Interviewer: What are the two chains at the start, and how does the binder sit?

Designer: The target is a type II toxin-antitoxin system PemK/MazF family toxin from Actinomadura rubrisoli, and the binder is a 69-residue minibinder.

Target sequence: MAGFRRGGRGRLAPVRRGEVWIVGSRVSGRDQYVLIVGNDLLVESLGSVITVGVEAGEAFAGASMVTVQLTQPFEGTVRAHWVTTVRKDRFERMVGMVDRHTMDVVDAALRAALDL

Starting binder sequence: MRDIPLPPRPRRIFRWLRRRLRRRHGGVLTESSFDNLTPEERAAGDVLWDAFRARGYNPLTDLIDALIA

Computed backbone of the complex, before any changes:
């Protein structure tokens, strides 16, 4: 990951597992947050990144086997069943990192979502 | 996912937006069909985004997929 470029038009793009980003929406003006869950080697080598959705805000409905509460980088909820790939040029701004303990919980939620 | 059960108002907005875009783009939509939405169309997008999210769909992907279908 040395020699980083940001996402999009020459912005720095140090995209690694555990990063939370704002990504561009094509249909809505809503901020959309994603958490990078893809393998770092794939993130480095491919033009798209495997992510899960994140909702920012206060209280979110219930704990389920696919939701993970965040306190960092902000108060929010990871929704592990909102899996998608996102082109690197759609990554607009890094918001922060999810800590290692919380990423272990995300891993469990992903396994549950994917029946692994 | 193509026949998403929505409440009446978001469903009308969905049909309006899809029809409007299809008319502009010759009946077939692709990702590029969404590059230059008018303010009214983007406002419709916001309503639909909220409606999809409220029903447990992933609005980042499912809304566009449903519109293209």
């Amino acid at each position: 990951m040395a020699g980083f470029r940001r996402g999009g038009r020459g912005r720095l793009a140090p995209v690694r597992r555990g990063e939370v980003w704002i990504v561009g929406s094509r249909v809505s003006g809503r901020d959309q947050y994603v958490l990078i869950v893809g393998n770092d080697l794939l993130v480095e080598s491919l033009g798209s990144v495997i992510t899960v959705g994140v909702e920012a805000g206060e209280a979110f409905a219930g704990a389920s086997m696919v939701t993970v509460q965040l306190t960092q980088p902000f108060e929010g909820t990871v929704r592990a069943h909102w899996v998608t790939t996102v082109r690197k040029d759609r990554f607009e701004r890094m918001v922060g990192m999810v800590d290692r303990h919380t990423m272990d919980v995300v891993d469990a939620a992903l396994r549950a979502a994917l029946d692994l | 996912m193509r026949d998403i059960p929505l409440p009446p108002r978001p469903r009308r907005i969905f049909r309006w937006l899809r029809r409007r875009l299809r008319r502009r783009h010759g009946g077939v939509l692709t990702e590029s069909s969404f590059d230059n939405l008018t303010p009214e169309e983007r406002a419709a997008g916001d309503v639909l985004w909220d409606a999809f999210r409220a029903r447990g769909y992933n609005p980042l992907t499912d809304l566009i997929d449903a519109l293209i279908a």

Designer: Binder helices 2, 3 and 4 face the target. F34 and D35 on helix 2 meet the target's R26, in a loop that runs on through V27, S28 and R30. On helix 3, D46 and D50 engage R30, W49 lies against S28, R30 and Q32, and R53 pairs with E55. On helix 4, L60, L63, I64 and L67 cover V23, V27 and their neighbours, while N58 and P59 rest on W82. All of this is modelled: whether a swap helps or hurts binding is a computer's forecast that no experiment has checked.

Interviewer: Take R42I. Would the binder be predicted to hold the target more firmly?

Designer: R42 is on helix 3, resting against the target's S28. Yes, more firmly, by prediction, so R42I joins the current lead. I42 still rests on S28. The likely gain is one less positive charge beside a target surface rich in arginine.

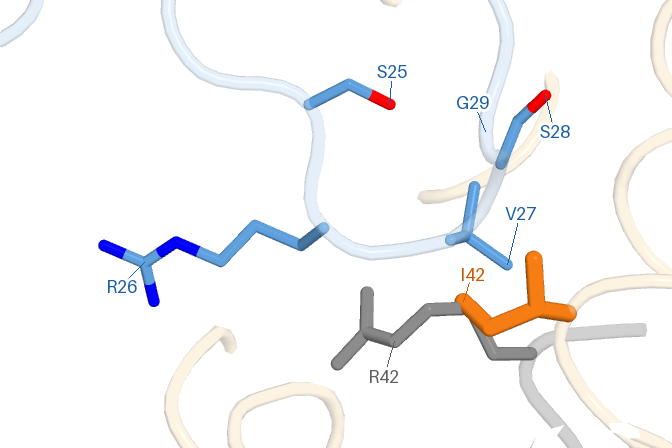
R42I, with the old side chain gray, the new one orange and target residues S25, R26, V27, S28 and G29 blue. Throughout, dashed lines are the polar contacts of just the one model drawn; the text counts only contacts that most of the models share.

Interviewer: Next, L37V/Y57L. True or false: this pair is predicted to cost the binder some of its binding.

Designer: Both are loop residues. L37 packs against the target's V27, and Y57 only grazes W82. True, and the predicted loss is large; the current lead stays. The model finds no reliable placement for this variant, so there are no new contacts to read. Valine is smaller than leucine and may fill less space at V27, but the pair can't be separated.

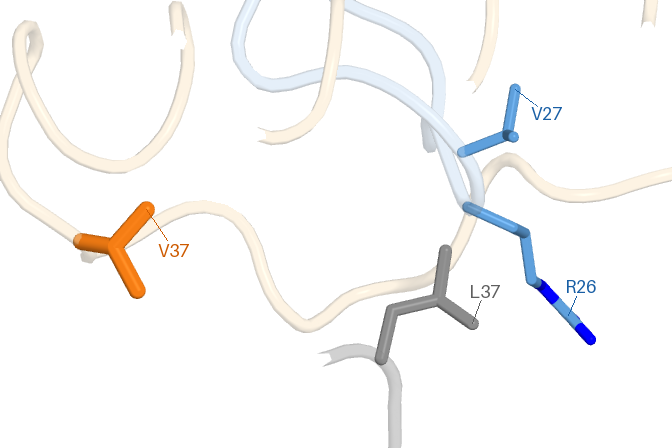
L37V laid onto the earlier design's pose, near target residues R26 and V27.

Interviewer: Now P10E/W16R/I64E. Is the expected effect on affinity enhancing, neutral or detrimental?

Designer: P10 and W16 are on helix 1, away from the target. I64, on helix 4, packs on the target's V27. Enhancing, by prediction, and all three swaps carry forward. E64 forms a salt bridge with R90, hydrogen-bonds to the backbone of R26, and packs on R26 and V27. D35 loses its salt bridge with R26, while E31 gains one with R87. An acid among arginines is a plausible source of the gain, though the round doesn't isolate it.

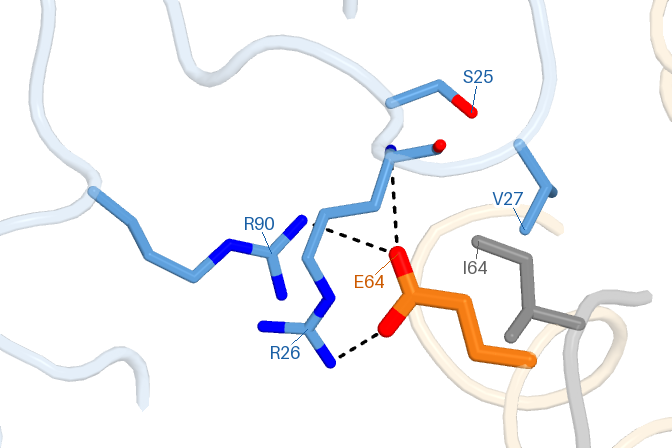
I64E beside target residues S25, R26, V27 and R90.

Interviewer: L37V/Y57L again, now on the new lead. Does it weaken or strengthen the predicted grip?

Designer: The old contacts are the same: L37 on V27, Y57 grazing W82. It weakens the grip, by prediction, though less drastically than before, and the lead stands. V37 now just grazes R26, and L57 still grazes W82. R53 gives up its packing on E55, and E64 its packing on V27. The smaller valine may again leave V27 less covered.

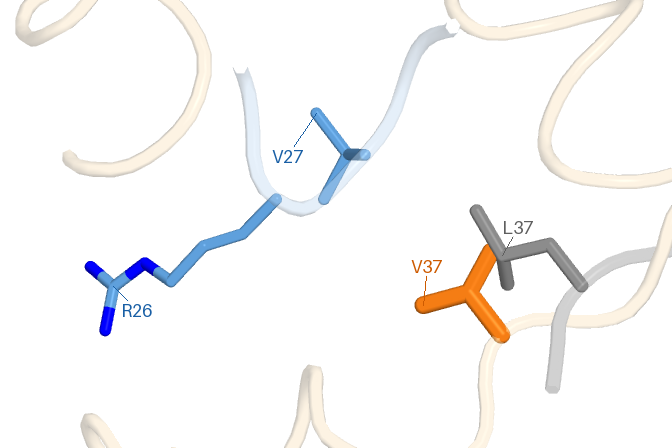
L37V on the newer lead, near target residues R26 and V27.

Interviewer: With R53H/P59K/E64Y, would the binder be expected to hold on more firmly?

Designer: R53 packs on E55 and forms a salt bridge with it, P59 packs on W82, and E64 has the R26 and R90 contacts just described. No, far less firmly, by prediction, and the lead is unchanged. No trustworthy pose emerges. Tyrosine can't supply glutamate's negative charge to R26 and R90, which may contribute, but any of the three could be at fault.

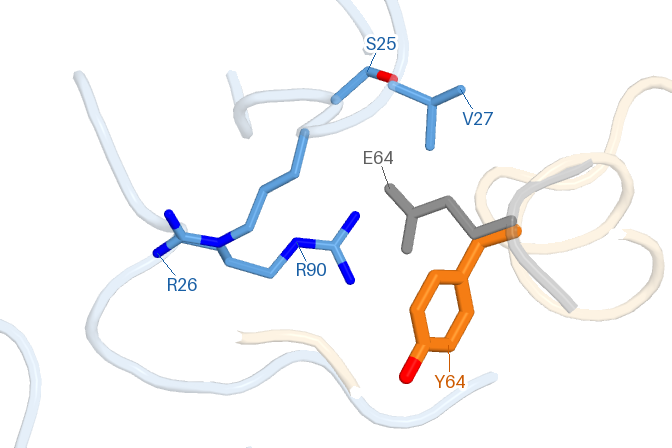
E64Y, with target residues S25, R26, V27 and R90.

Interviewer: True or false: N36S/L37V is predicted to cost some binding.

Designer: N36 is a loop residue with no steady target contact; L37 beside it packs on V27. True, some predicted binding is lost, and the lead holds. V37 only skims R26 and V27, although I42 now packs on V27 and the backbone of L60 hydrogen-bonds to Q32. Those gains evidently don't compensate, perhaps because valine offers less bulk.

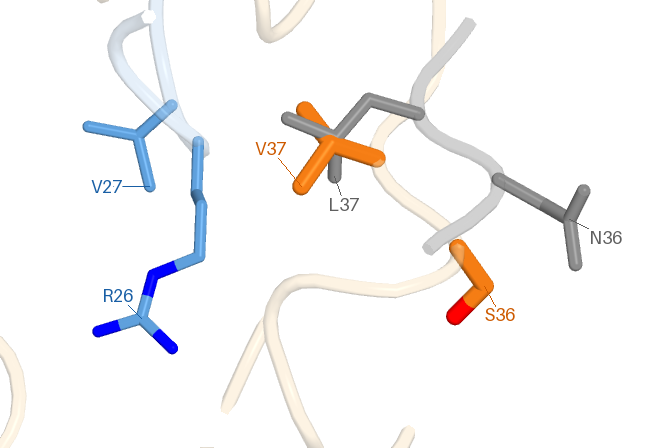
L37V and N36S, near target residues R26 and V27.

Interviewer: S33A/L37V: enhancing, neutral or detrimental for modelled affinity?

Designer: S33, at helix 2, has no steady target contact, and L37 packs on V27. Enhancing, by prediction, so A33 and V37 enter the current lead. V37 merely skims R26, I42 picks up packing on V27, and E64 lets go of V27. Alanine favors helices, so A33 may steady helix 2, but that is a guess. What the round does show is that V37 can be tolerated in the right company.

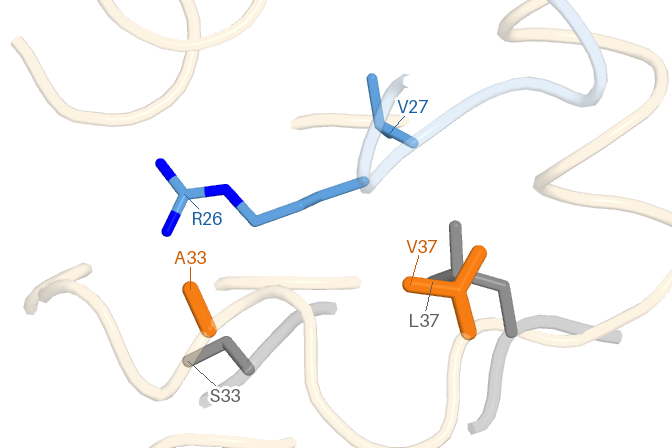
L37V and S33A, near target residues R26 and V27.

Interviewer: Does N58F/L60K weaken or strengthen the predicted grip?

Designer: N58, in the loop before helix 4, hydrogen-bonds to Q32 and packs on W82. L60, on helix 4, packs on V23 and Q32. It weakens the grip, by a large predicted margin, and neither swap is kept. F58 actually touches more: Q32, G53, W82 and T84. K60 keeps V23 and Q32. So contacts alone don't explain the drop; a charged lysine against V23 is one suspect.

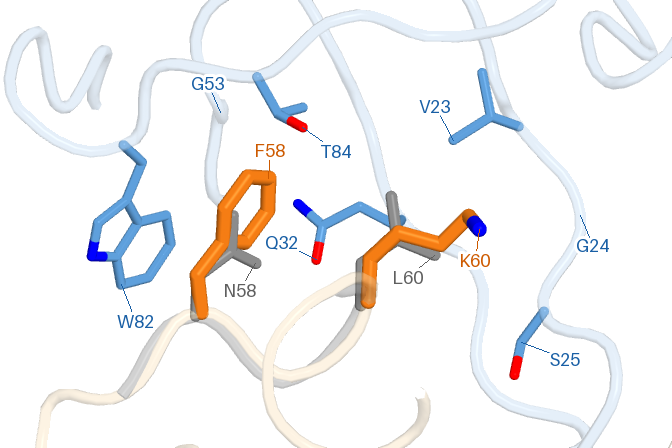
L60K and N58F among target residues V23, G24, S25, Q32, G53, W82 and T84.

Interviewer: Try L60K/L63I. Would the hold be predicted to get firmer?

Designer: L60 packs on V23 and Q32, and L63, one turn along helix 4, on V27. No, much less firm, by prediction, and the lead remains. K60 shifts to Q32 and V34, leaving V23, while I63 keeps V27. W49 loses S25 and D31. Lysine again seems a poor fit for a greasy spot, though L63I shares the round.

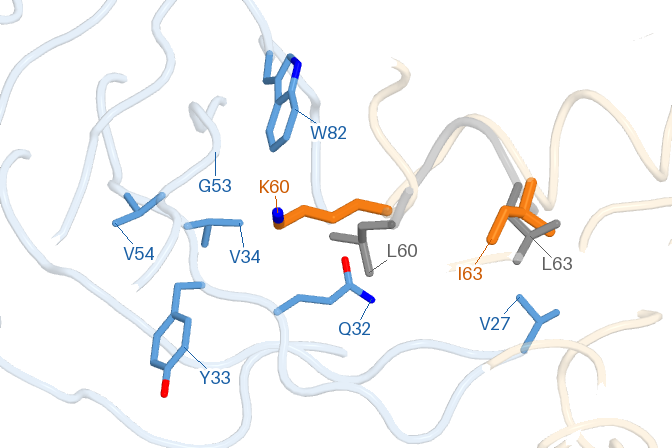
L60K and L63I, with target residues V27, Q32, Y33, V34, G53, V54 and W82.

Interviewer: True or false: R53N/L67F should cost binding.

Designer: R53 packs on E55 and W82 and forms a salt bridge with E55, despite sitting near the like-charged R79. L67, late on helix 4, packs on V27. True, with a large predicted loss, and the lead stays. F67 still covers V27, but N53 only skims E55 and W82. Losing the charge that pairs with E55 is the likeliest reason.

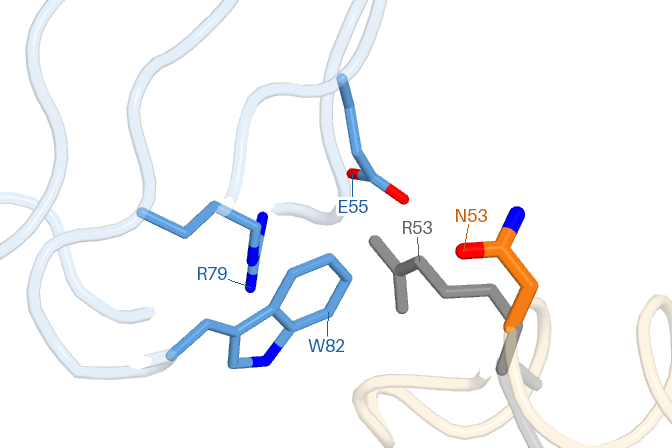
R53N, with target residues E55, R79 and W82.

Interviewer: Classify W49F/L60D by expected effect on affinity.

Designer: W49, on helix 3, packs on S25, R30, D31 and Q32; L60 packs on V23 and Q32. Detrimental, and strongly so, by prediction; the lead is untouched. F49 keeps R30 and Q32 and adds S28, but loses S25 and D31. D60 hydrogen-bonds to Q32 and abandons V23. N58 and E64 also lose hydrogen bonds. A smaller ring and a charge in a greasy spot may both hurt.

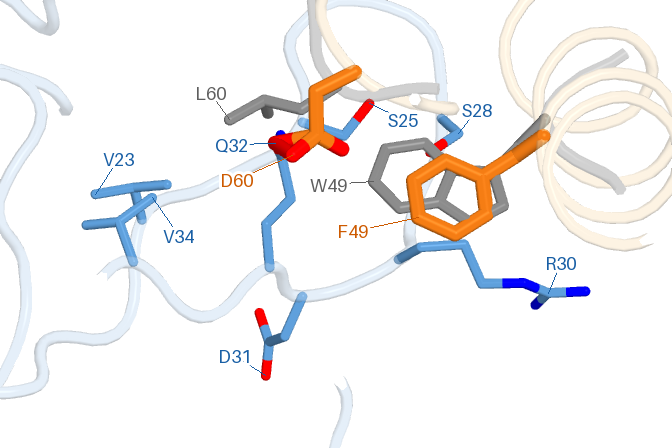
W49F and L60D, with target residues V23, S25, S28, R30, D31, Q32 and V34.

Interviewer: And R53S/L63N: weaker or stronger, by prediction?

Designer: R53 has its E55 salt bridge and W82 packing, and L63 covers V27. Much weaker, by prediction, and nothing carries forward. The model settles on no dependable pose. Serine can't pair with E55, and asparagine is a polar replacement against V27; either could matter.

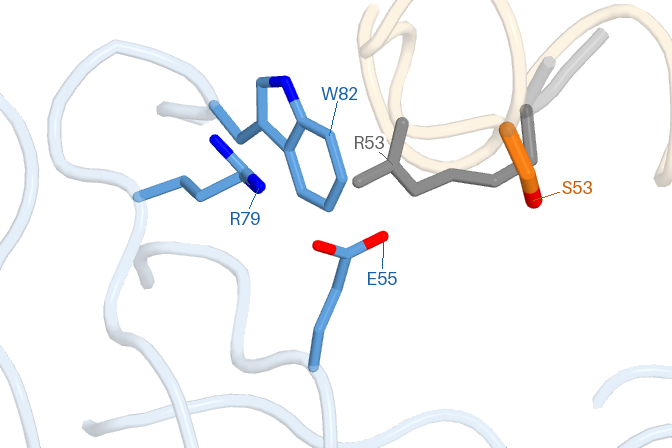
R53S, with target residues E55, R79 and W82.

Interviewer: With F34A/L63F, would the binder be predicted to grip more firmly?

Designer: F34, on helix 2, packs on R26 and V27; L63 packs on V27. No, far less firmly, by prediction, so the lead stands. A34 reaches only R26, while F63 stays on V27. L29 moves onto V27, but R53 loses its packing on E55 and W82. Alanine's small size is a reasonable suspect.

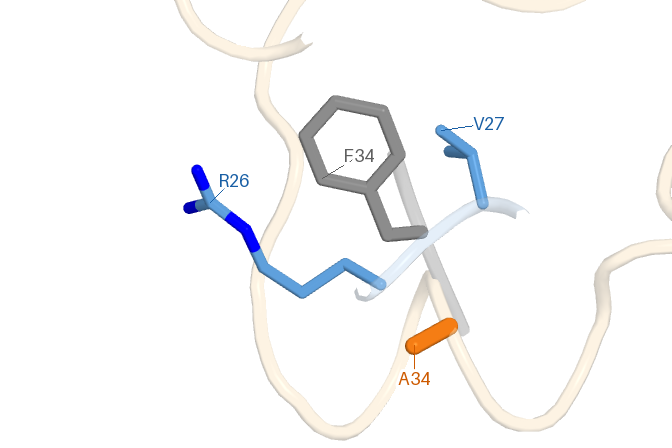
F34A, with target residues R26 and V27.

Interviewer: True or false: R53A/E64Q is predicted to lose binding.

Designer: R53 pairs with E55, and E64 forms salt bridges with R26 and R90 plus a hydrogen bond to R26's backbone. True, a large predicted loss, and the lead is kept. A53 scarcely meets E55 and W82, and Q64 only skims S25, R26, V27 and R90. Both swaps remove a charge that had an opposite partner, which probably matters, in unknown shares.

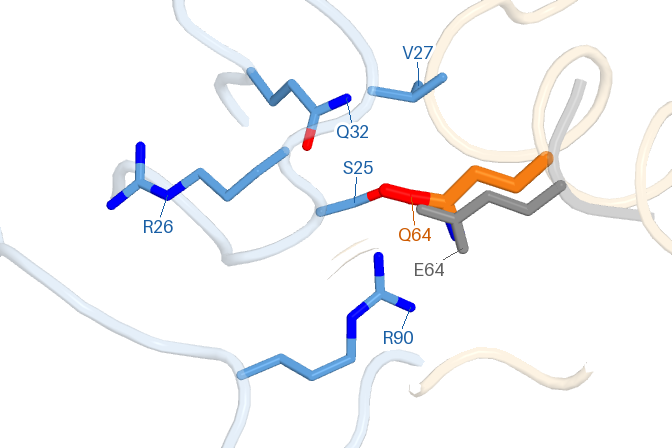
E64Q, with target residues S25, R26, V27, Q32 and R90.

Interviewer: N36S/D65N: enhancing, neutral or detrimental?

Designer: Neither N36, in the loop, nor D65, on helix 4, has a steady target contact. Enhancing, by prediction, and both swaps join the lead. S36 and N65 don't touch the target either, so the contacts offer no explanation.

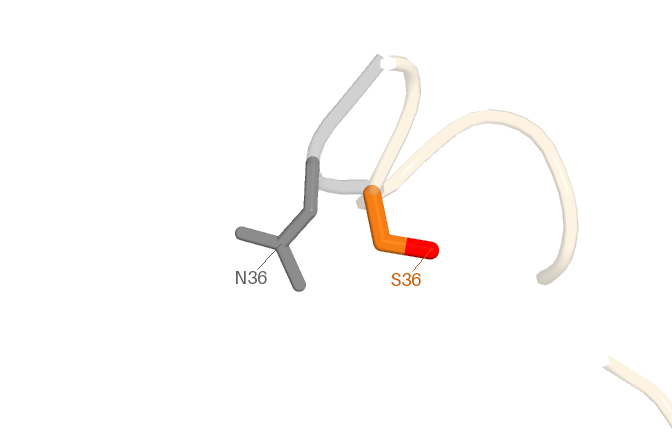
N36S, with no target residue close enough to be drawn.

Interviewer: Does D46R/R53A/E64F weaken or strengthen the modelled grip?

Designer: D46, on helix 3, hydrogen-bonds to G29's backbone and packs on R30. R53 pairs with E55, and E64 with R26 and R90. It weakens the grip greatly, by prediction, and the lead stays. No pose can be relied on. All three swaps discard a useful charge, and R46 would put a positive one near R30.

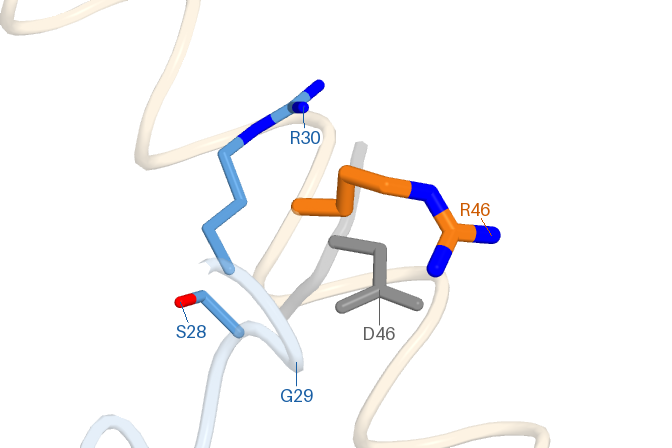
D46R, with target residues S28, G29 and R30.

Interviewer: F34I/I42Y/E64K: a firmer predicted hold?

Designer: F34 packs on R26 and V27, I42 on V27 and S28, and E64 pairs with R26 and R90. No, far less firm, by prediction, and the lead is kept. I34 holds the same two residues, and Y42 adds G29, but K64 has no steady contact. Lysine's positive charge among arginines is the clearest suspect.

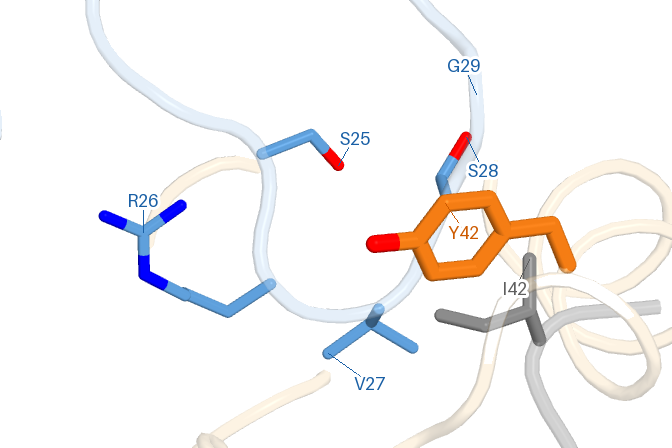
I42Y, with target residues S25, R26, V27, S28 and G29.

Interviewer: So which design finishes best?

Designer: The one carrying P10E, W16R, S33A, N36S, L37V, R42I, I64E and D65N, predicted to bind far better than the start.

Final binder sequence: MRDIPLPPRERRIFRRLRRRLRRRHGGVLTESAFDSVTPEEIAAGDVLWDAFRARGYNPLTDLENALIA

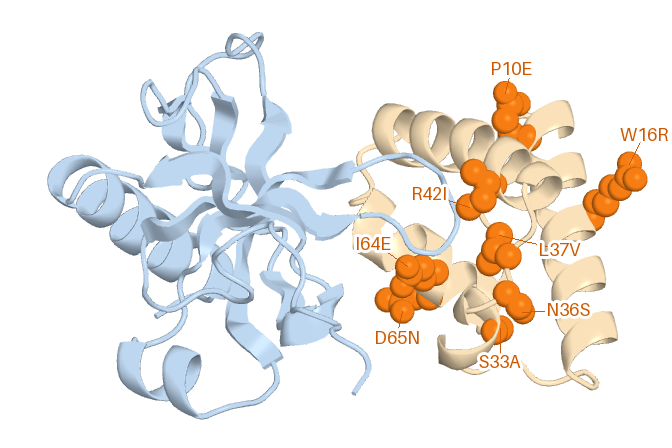
The whole final complex, target pale blue and binder pale orange, with side chains that differ from the start as orange spheres.

Interviewer: What does this target want from a binder?

Designer: The predictions favor negative charge facing its arginines: glutamate at 64 for R26 and R90, aspartate at 46 and 50 near R30, though 50 is never varied. Tyrosine, glutamine, phenylalanine and lysine at 64 all appear in heavily losing rounds, always with other swaps. Position 53 favors arginine for E55; histidine, asparagine, serine and alanine all fare badly there, again in company.

Greasy side chains suit the surface around V23 and V27: phenylalanine at 34, isoleucine at 42, leucine at 60, 63 and 67. Lysine or aspartate at 60 looks best avoided. Tryptophan at 49 seems worth keeping, on one mixed round. Valine at 37 is acceptable only in some combinations, and swaps at 36 and 65 show that residues off the interface can shift the prediction for reasons the contacts don't reveal.